# Nanobody design against the bacterial FAD assembly factor SdhE

Target, SdhE: MSRFHNSYYKVLDLTDLKKKTLWQCRRGLWELDAILTPFVENHFQNLDINQQNLLIKLLSYEDIDIFDILVTKKQVDLDNEMTKLVNLILSKHLETTKESI

Starting nanobody (VHH), numbered sequentially along the chain: QVQLVETGGGLVQAGGSLRLSCAASGRTDSILSMAWFRQAPGTEREFVALIGLLGSTKYADSVKGRFVISRDNDKNMAYLQMNSLKSEDTAIYYCGAAVHPLTRSPGGPDFYDYWGQGTQVTVSS

Predicted complex (target, then binder):
Amino acid sequence: MSRFHNSYYKVLDLTDLKKKTLWQCRRGLWELDAILTPFVENHFQNLDINQQNLLIKLLSYEDIDIFDILVTKKQVDLDNEMTKLVNLILSKHLETTKESI
Amino acid sequence: QVQLVETGGGLVQAGGSLRLSCAASGRTDSILSMAWFRQAPGTEREFVALIGLLGSTKYADSVKGRFVISRDNDKNMAYLQMNSLKSEDTAIYYCGAAVHPLTRSPGGPDFYDYWGQGTQVTVSS
Repeated sequence: MSRFHNSYYKVLDLTDLKKKTLWQCRRGLWELDAILTPFVENHFQNLDINQQNLLIKLLSYEDIDIFDILVTKKQVDLDNEMTKLVNLILSKHLETTKESI
Repeated sequence: QVQLVETGGGLVQAGGSLRLSCAASGRTDSILSMAWFRQAPGTEREFVALIGLLGSTKYADSVKGRFVISRDNDKNMAYLQMNSLKSEDTAIYYCGAAVHPLTRSPGGPDFYDYWGQGTQVTVSS
């Protein structure tokens, strides 16, 4: 049960799912927040359902594991679909940092 | 061990610009975040700007829109472009580096593991 009311369980509003996903972008590590929050704010609605589910899965990992996936790239043992999502996140982040720098 | 050396400080008229550089050497592959702090006489070291390994930035409110931090990871350099300088920007500017991931409030000097010796910036009226 993902909400407070059974009538909303079967169909989550895209706005509600995006808002929950934004809360999950709040991490204990600063650069994770800086990468993930803008990605969800700007691009979540453009993801298909498989990509959205993969993102929710990624956000379920421990902060240091996400950091090693996204920032240091020490974690290389990702399946192909997660790798595609990670690369998409990083490419959108790069577009943002190039515009600001 | 990481060593940091700041350059580019000097005397500049109010409204002018200056670009600071920070060169890192040693175990530079361990550096995650780089930052600029400043300290005026009789004050504590104050956060100015930081840049993460992947280019995310954060600025003190007092410098937003006037200062731009950047880095070149291949050259192990960080830069601070300072525009529209004011007399209150007069300080010694320090480059800091963190070799561990920063928390959500990364503006404290205790989060940075290595520091340079500083470079003086003086803004005259």

All structures and binding effects here are computed by a model, not measured.

## CDR2 beside target W30 and E31

In the first step, the G52A change in the binder's CDR2 increases its predicted affinity for the target. Glycine only grazes target W30 and E31, whereas alanine's methyl group rests against E31, probably filling a small gap. The gain comes even though binder S56 loses its hydrogen bond to target H93 and binder R104 stops leaning on target R27. G52A is carried forward.

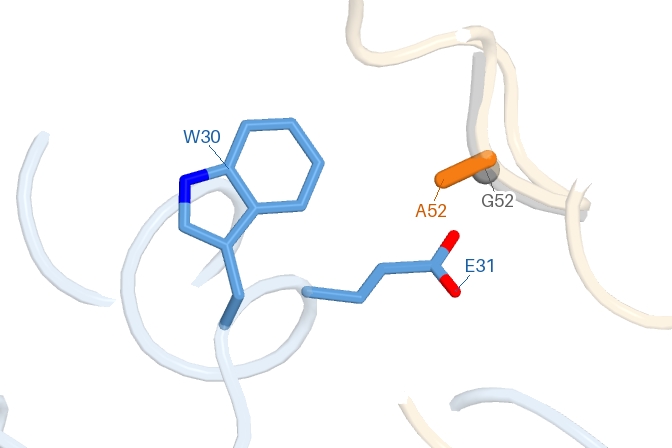
G52A beside target W30 and E31, with the old side chain in gray, the new one in orange and target residues in blue. Here and below, any dashes link polar atoms that lie close in one sampled model; the description keeps to bonds found in a majority of the models.

Next comes S56R, also in CDR2. It is predicted to hurt binding badly. Serine lies against target W30; arginine keeps that contact, hydrogen-bonds to the W30 backbone and reaches target A34. However, binder L54 loses its backbone hydrogen bond to target H93, and binder R104 loses its bond to the backbone of target R27. Accommodating the long side chain seems to disturb both loops, and S56 stays.

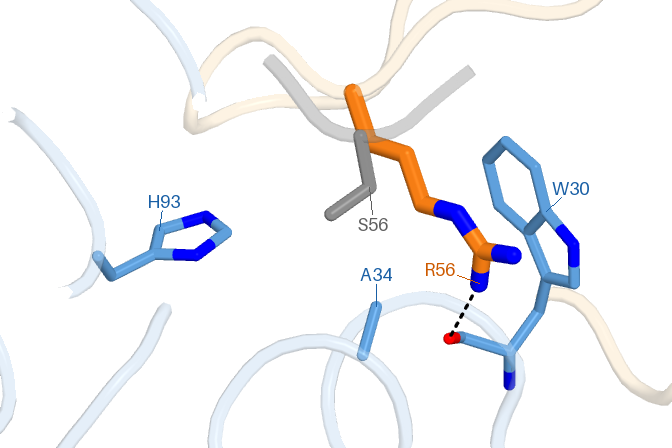
S56R with target W30, A34 and H93.

A52R probably leaves the binder holding the target far less tightly. Alanine sits against target E31, but with arginine the model cannot place the binder reliably. A positive charge might seem a natural partner for glutamate, yet there is likely too little room for so large a residue. A52 is kept.

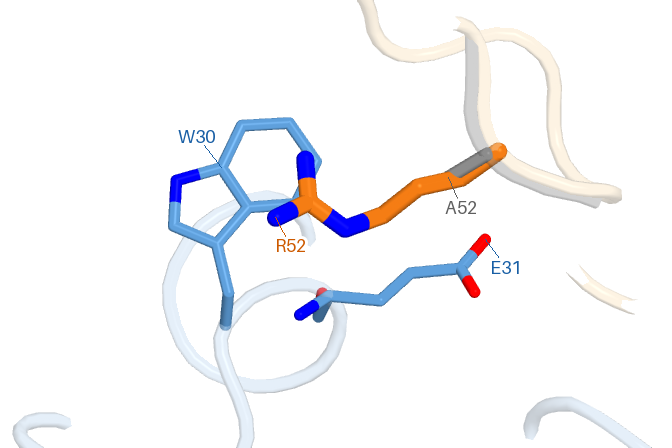
A52R near target W30 and E31, with the variant laid onto the earlier design's pose.

## CDR1 and CDR2 along the target's helices

The L32Y change in CDR1 decreases the binder's predicted affinity. Leucine and tyrosine both lie against target F67, so the contacts do not explain the loss. The chance of pairing aromatic rings brings no benefit here, and L32 remains.

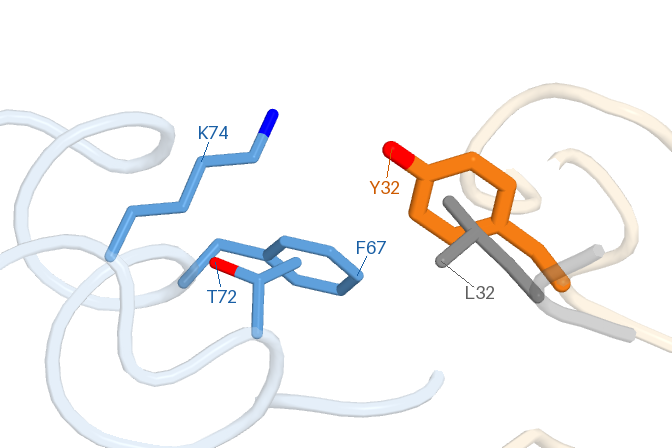
L32Y with target F67, T72 and K74.

Consider L50I, G55D and S56N together, all in CDR2. They are predicted to hurt binding badly. I50 touches target W30 as leucine did, and D55 settles against target T97, which glycine only brushed. N56 keeps the W30 contact, reaches target A34 and hydrogen-bonds to target H93. Meanwhile, binder L53 loses its backbone hydrogen bond to target E31. That loss may outweigh the additions, but no single change can be blamed, and none is kept.

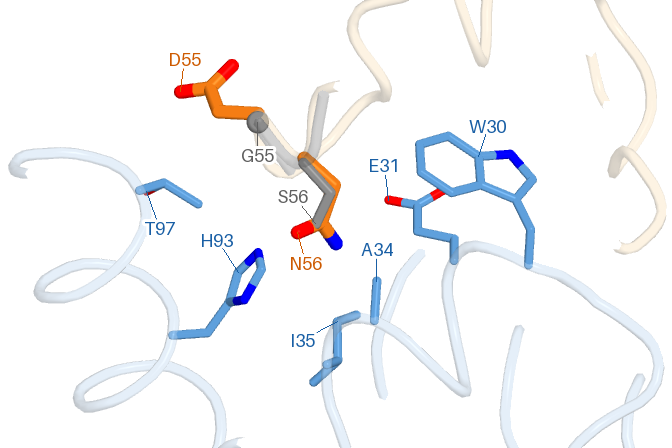
S56N and G55D with target W30, E31, A34, I35, H93 and T97.

## CDR2 and CDR3 around the target's R26–L29 loop

L50R and L53Y in CDR2, with R104H in CDR3, probably leave the binder holding the target less tightly. The modelled binder docks differently. R50 leaves target W30 for a salt bridge with target E62 and contact with I64. Y53 trades target E31 and V71 for a backbone hydrogen bond to D65. Binder R104 lay against target G28, bonded to the R27 backbone and paired with D33, despite the like charge of nearby R26; histidine instead rests on target L29. The new arrangement apparently fails to repay what is lost, and the set is dropped.

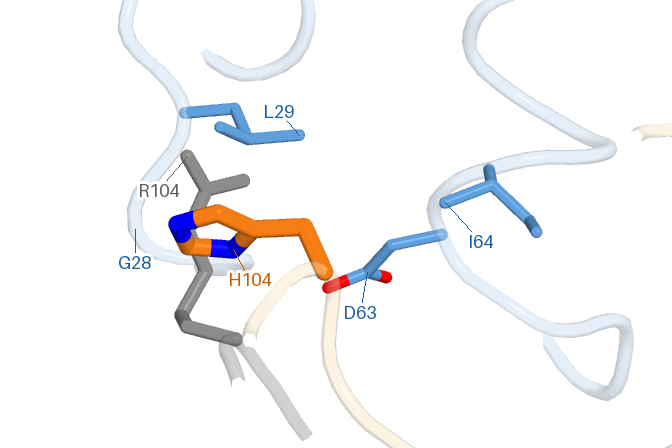
R104H with target G28, L29, D63 and I64, with the old binder laid onto the new pose.

Within CDR3, the combination of R104L, G108E and D110S sharply decreases predicted affinity. The pose shifts, and L104 makes none of arginine's contacts with the target loop or D33. Binder positions 108 and 110 have no lasting contact before or after. Losing arginine's polar interactions is a plausible cause, though this step does not isolate it. All three changes are discarded.

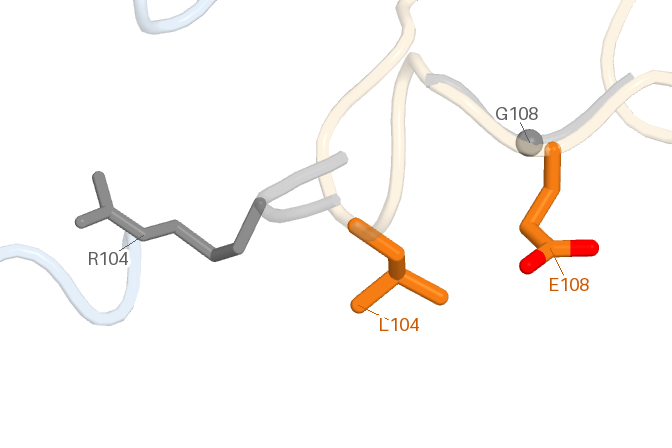
R104L and G108E, with the old binder laid onto the new pose and no target residue close enough to draw.

Now take G55S in CDR2. It is predicted to leave binding about the same. Glycine skims target E31 and T97, while serine makes fuller contact with T97. The position seems to tolerate a small polar side chain without profiting from it, so the best design so far keeps G55.

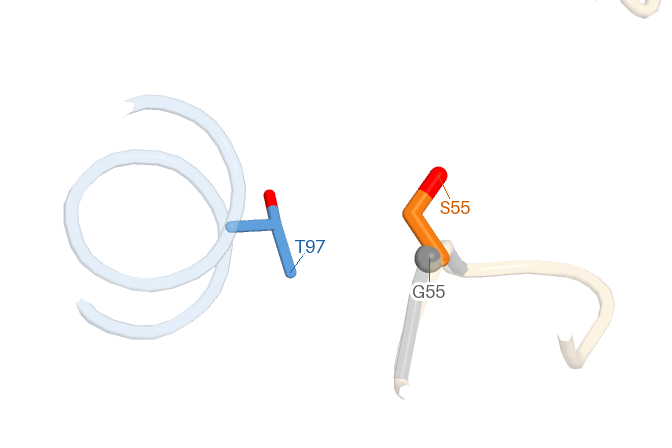
G55S beside target T97.

A52I probably leaves the binder gripping the target far less tightly. In place of alanine's contact with target E31, there is no dependable docking at all. Isoleucine is uncharged, so its resemblance to the arginine result points to bulk as the problem. This site appears to fit a methyl group and little more, and A52 stays.

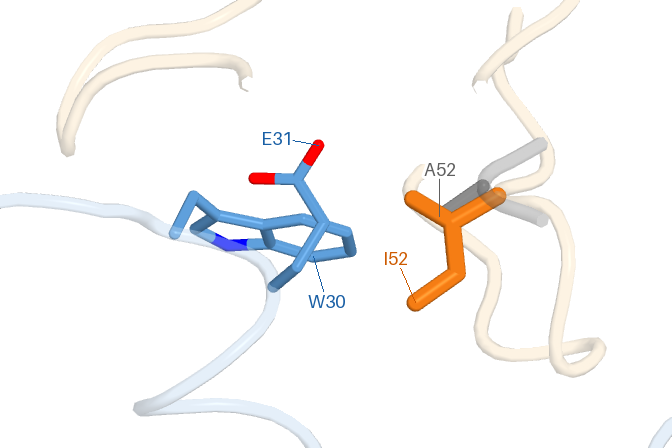
A52I beside target W30 and E31.

Together, L53F in CDR2 and P101S and L102I in CDR3 greatly decrease predicted affinity. In the best design so far, binder L53 touches target V71 and bonds to E31 through its backbone, P101 sits against target L29 and F67, and L102 shares a backbone hydrogen bond with target W30. The variant has no trustworthy pose. Removing proline's rigidity and reshaping the leucines could each contribute, and the original residues are retained.

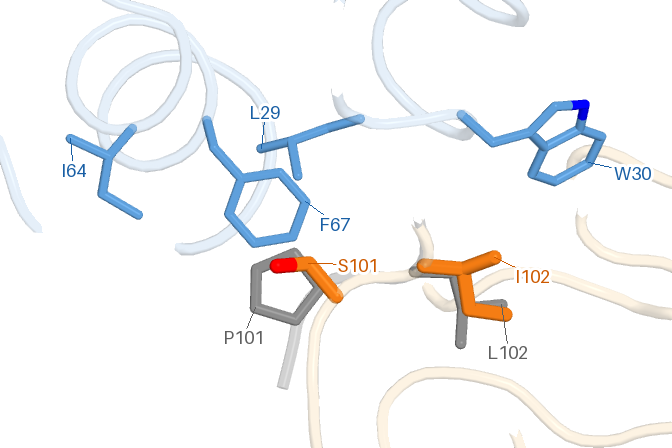
P101S and L102I with target L29, W30, I64 and F67.

The next step is R104K alone. It is predicted to hurt binding badly. Lysine keeps the positive charge but loses the contacts with target R27, G28 and D33, and the binder docks differently. Charge alone therefore seems insufficient. Arginine's flat guanidinium group, with its greater reach and capacity for hydrogen bonding, probably matters, which also fits the earlier histidine and leucine variants. R104 stays.

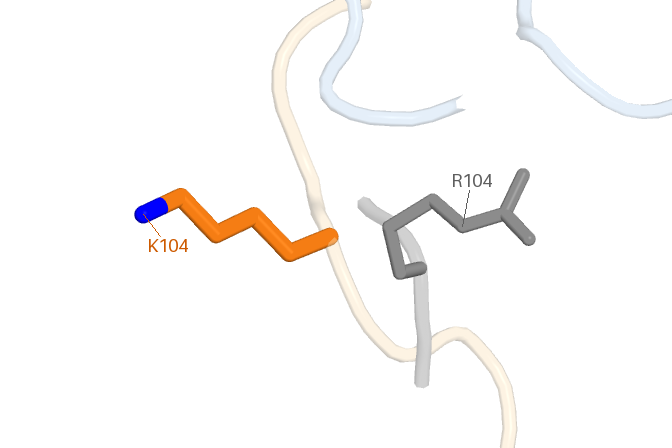
R104K, with the old binder laid onto the new pose and no target residue near enough to show.

H100R, in CDR3, probably leaves the binder holding the target more tightly. Neither histidine nor arginine makes a persistent contact with the target, so the contacts do not account for the gain. An indirect effect on loop shape or charge is possible. H100R joins G52A in the best design so far.

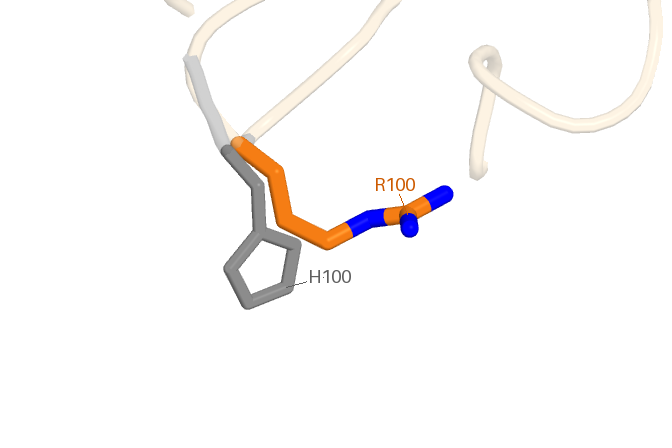
H100R, with no target residue close enough to draw.

## The surfaces around target W30, F67 and V71

The L32F change in CDR1, combined with L50I and L54M in CDR2, sharply decreases predicted affinity. F32 still touches target F67, and I50 still touches target W30. M54 preserves leucine's backbone hydrogen bonds to target E31 and H93 and its contact with V71, and also lies against E31 and I35. Binder A52 gains contact with W30 as well. These contacts do not explain the drop, nor can it be assigned to one change. The leucines are kept.

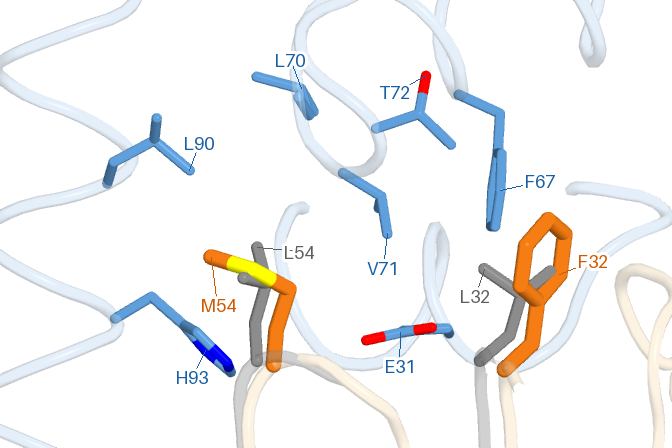
L54M and L32F with target E31, F67, L70, V71, T72, L90 and H93.

Consider K58V in CDR2 with P101Y and R104W in CDR3. The set is predicted to hurt binding badly. Beforehand, binder K58 touches target W30, P101 meets target L29 and F67, and R104 bonds to the backbone of target R27. Afterwards, the model finds no reliable placement. Losing R104 may be enough, given the lysine result, although crowding at position 101 could add to it. None of the changes is kept.

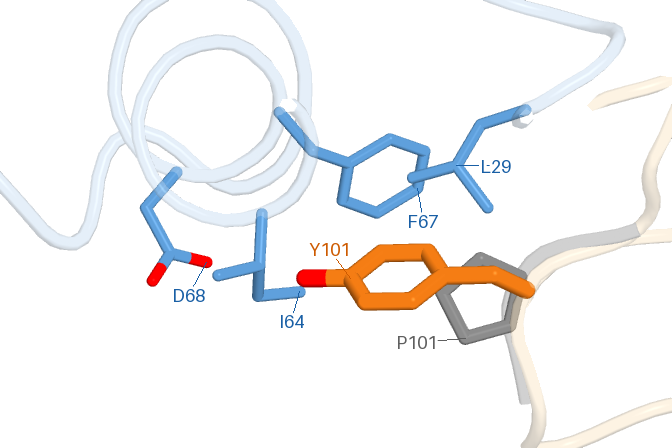
P101Y with target L29, I64, F67 and D68, with the variant laid onto the earlier design's pose.

L102F, in CDR3, probably leaves the binder holding the target less tightly. Phenylalanine keeps the backbone hydrogen bond to target W30 and also lies against that residue, but binder K58 loses its own W30 contact. The larger ring may simply displace a neighbor on an already occupied surface. L102 remains.

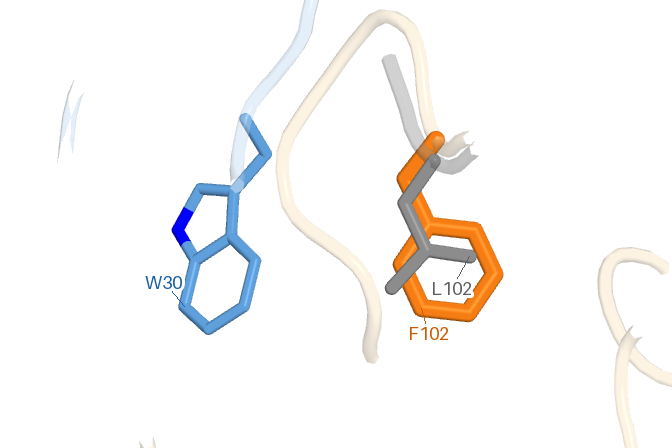
L102F beside target W30.

The S56A change in CDR2, together with S105K and F111E in CDR3, increases predicted affinity. A56 touches target W30 as serine did, while binder positions 105 and 111 stay out of regular contact. Binder L102 now rests against W30, and binder R104 is no longer close to the like charge of target R26. Better seating and less repulsion could explain the gain, but no one change can take the credit. All three are carried forward.

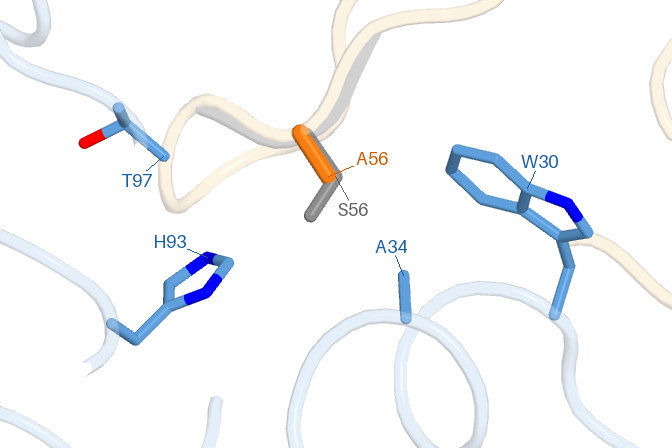
S56A with target W30, A34, H93 and T97.

Now take K105Y in CDR3. It is predicted to make little difference to binding. Neither residue engages the target consistently, although binder R104 is once again near target R26. This suggests that neither lysine at 105 nor distance from R26 was essential to the previous gain. The best design so far keeps K105.

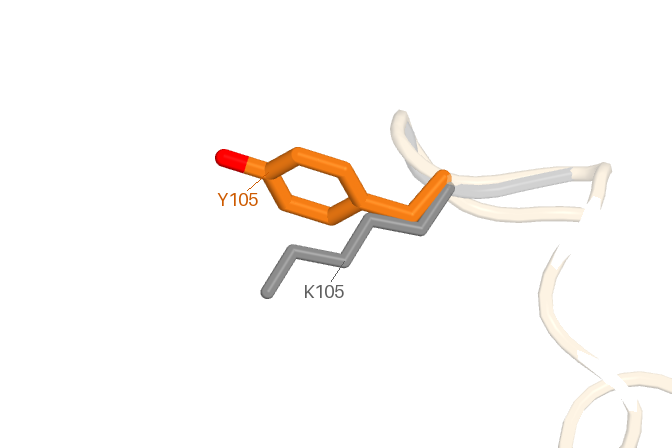
K105Y, with no target residue near enough to show.

L54F, in CDR2, probably leaves the binder holding the target far less tightly. Phenylalanine retains the backbone hydrogen bonds to target E31 and H93 and the contact with V71, adding a backbone bond to target T97 and contact with L94. Nothing in these contacts explains the loss, though the rigid ring may fit poorly among the helices. L54 stays.

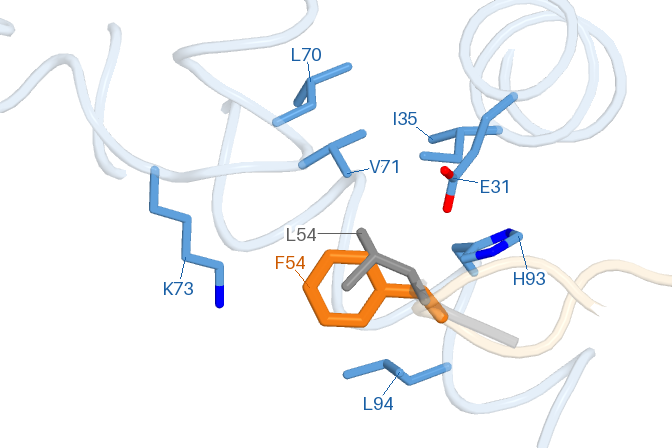
L54F with target E31, I35, L70, V71, K73, H93 and L94.

## What SdhE wants from a binder

The best design overall carries G52A, S56A, H100R, S105K and F111E. It is predicted to bind far better than the starting nanobody, and its interface is modelled with confidence.

Final sequence: QVQLVETGGGLVQAGGSLRLSCAASGRTDSILSMAWFRQAPGTEREFVALIALLGATKYADSVKGRFVISRDNDKNMAYLQMNSLKSEDTAIYYCGAAVRPLTRKPGGPDEYDYWGQGTQVTVSS

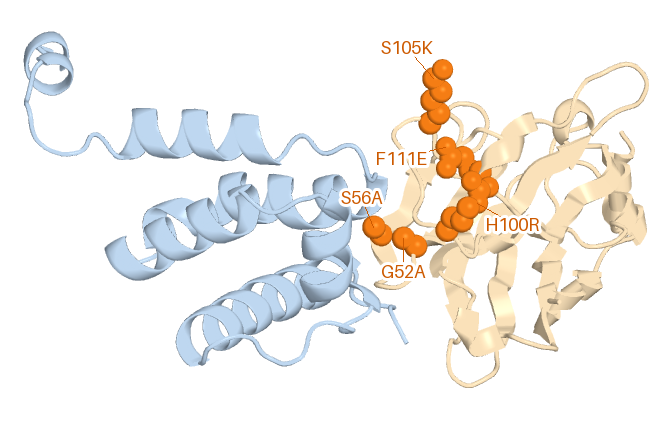
The whole final complex, with the target in pale blue, the binder in pale orange and the side chains that differ from the start as orange spheres.

The predictions favor a binder that surrounds target W30, here with L50, A56, K58, L102 and P106. Backbone hydrogen bonds hold the loops in place: binder L102 to target W30, L53 to target E31, and L54 to target E31 and H93. Nonpolar contacts complete the surface, with binder L32 on target F67, P101 on target L29 and F67, and L53 and L54 on target V71.

The modelled preferences are for alanine at binder position 52, a small residue at 56, leucine at 32, 54 and 102, and arginine at 104 to reach the backbone of target R27. Keeping L50, L53, K58 and P101 is the cautious choice, since they were replaced only in combinations. Arginine at 100 is favored without a direct contact, while 55 accepts serine and 105 accepts tyrosine.

The predictions argue against bulk at 52, arginine at 56, aromatic rings at 32, 54 and 102, and replacing R104, even with lysine. On this target, preserving the existing fit appears to matter more than adding contacts.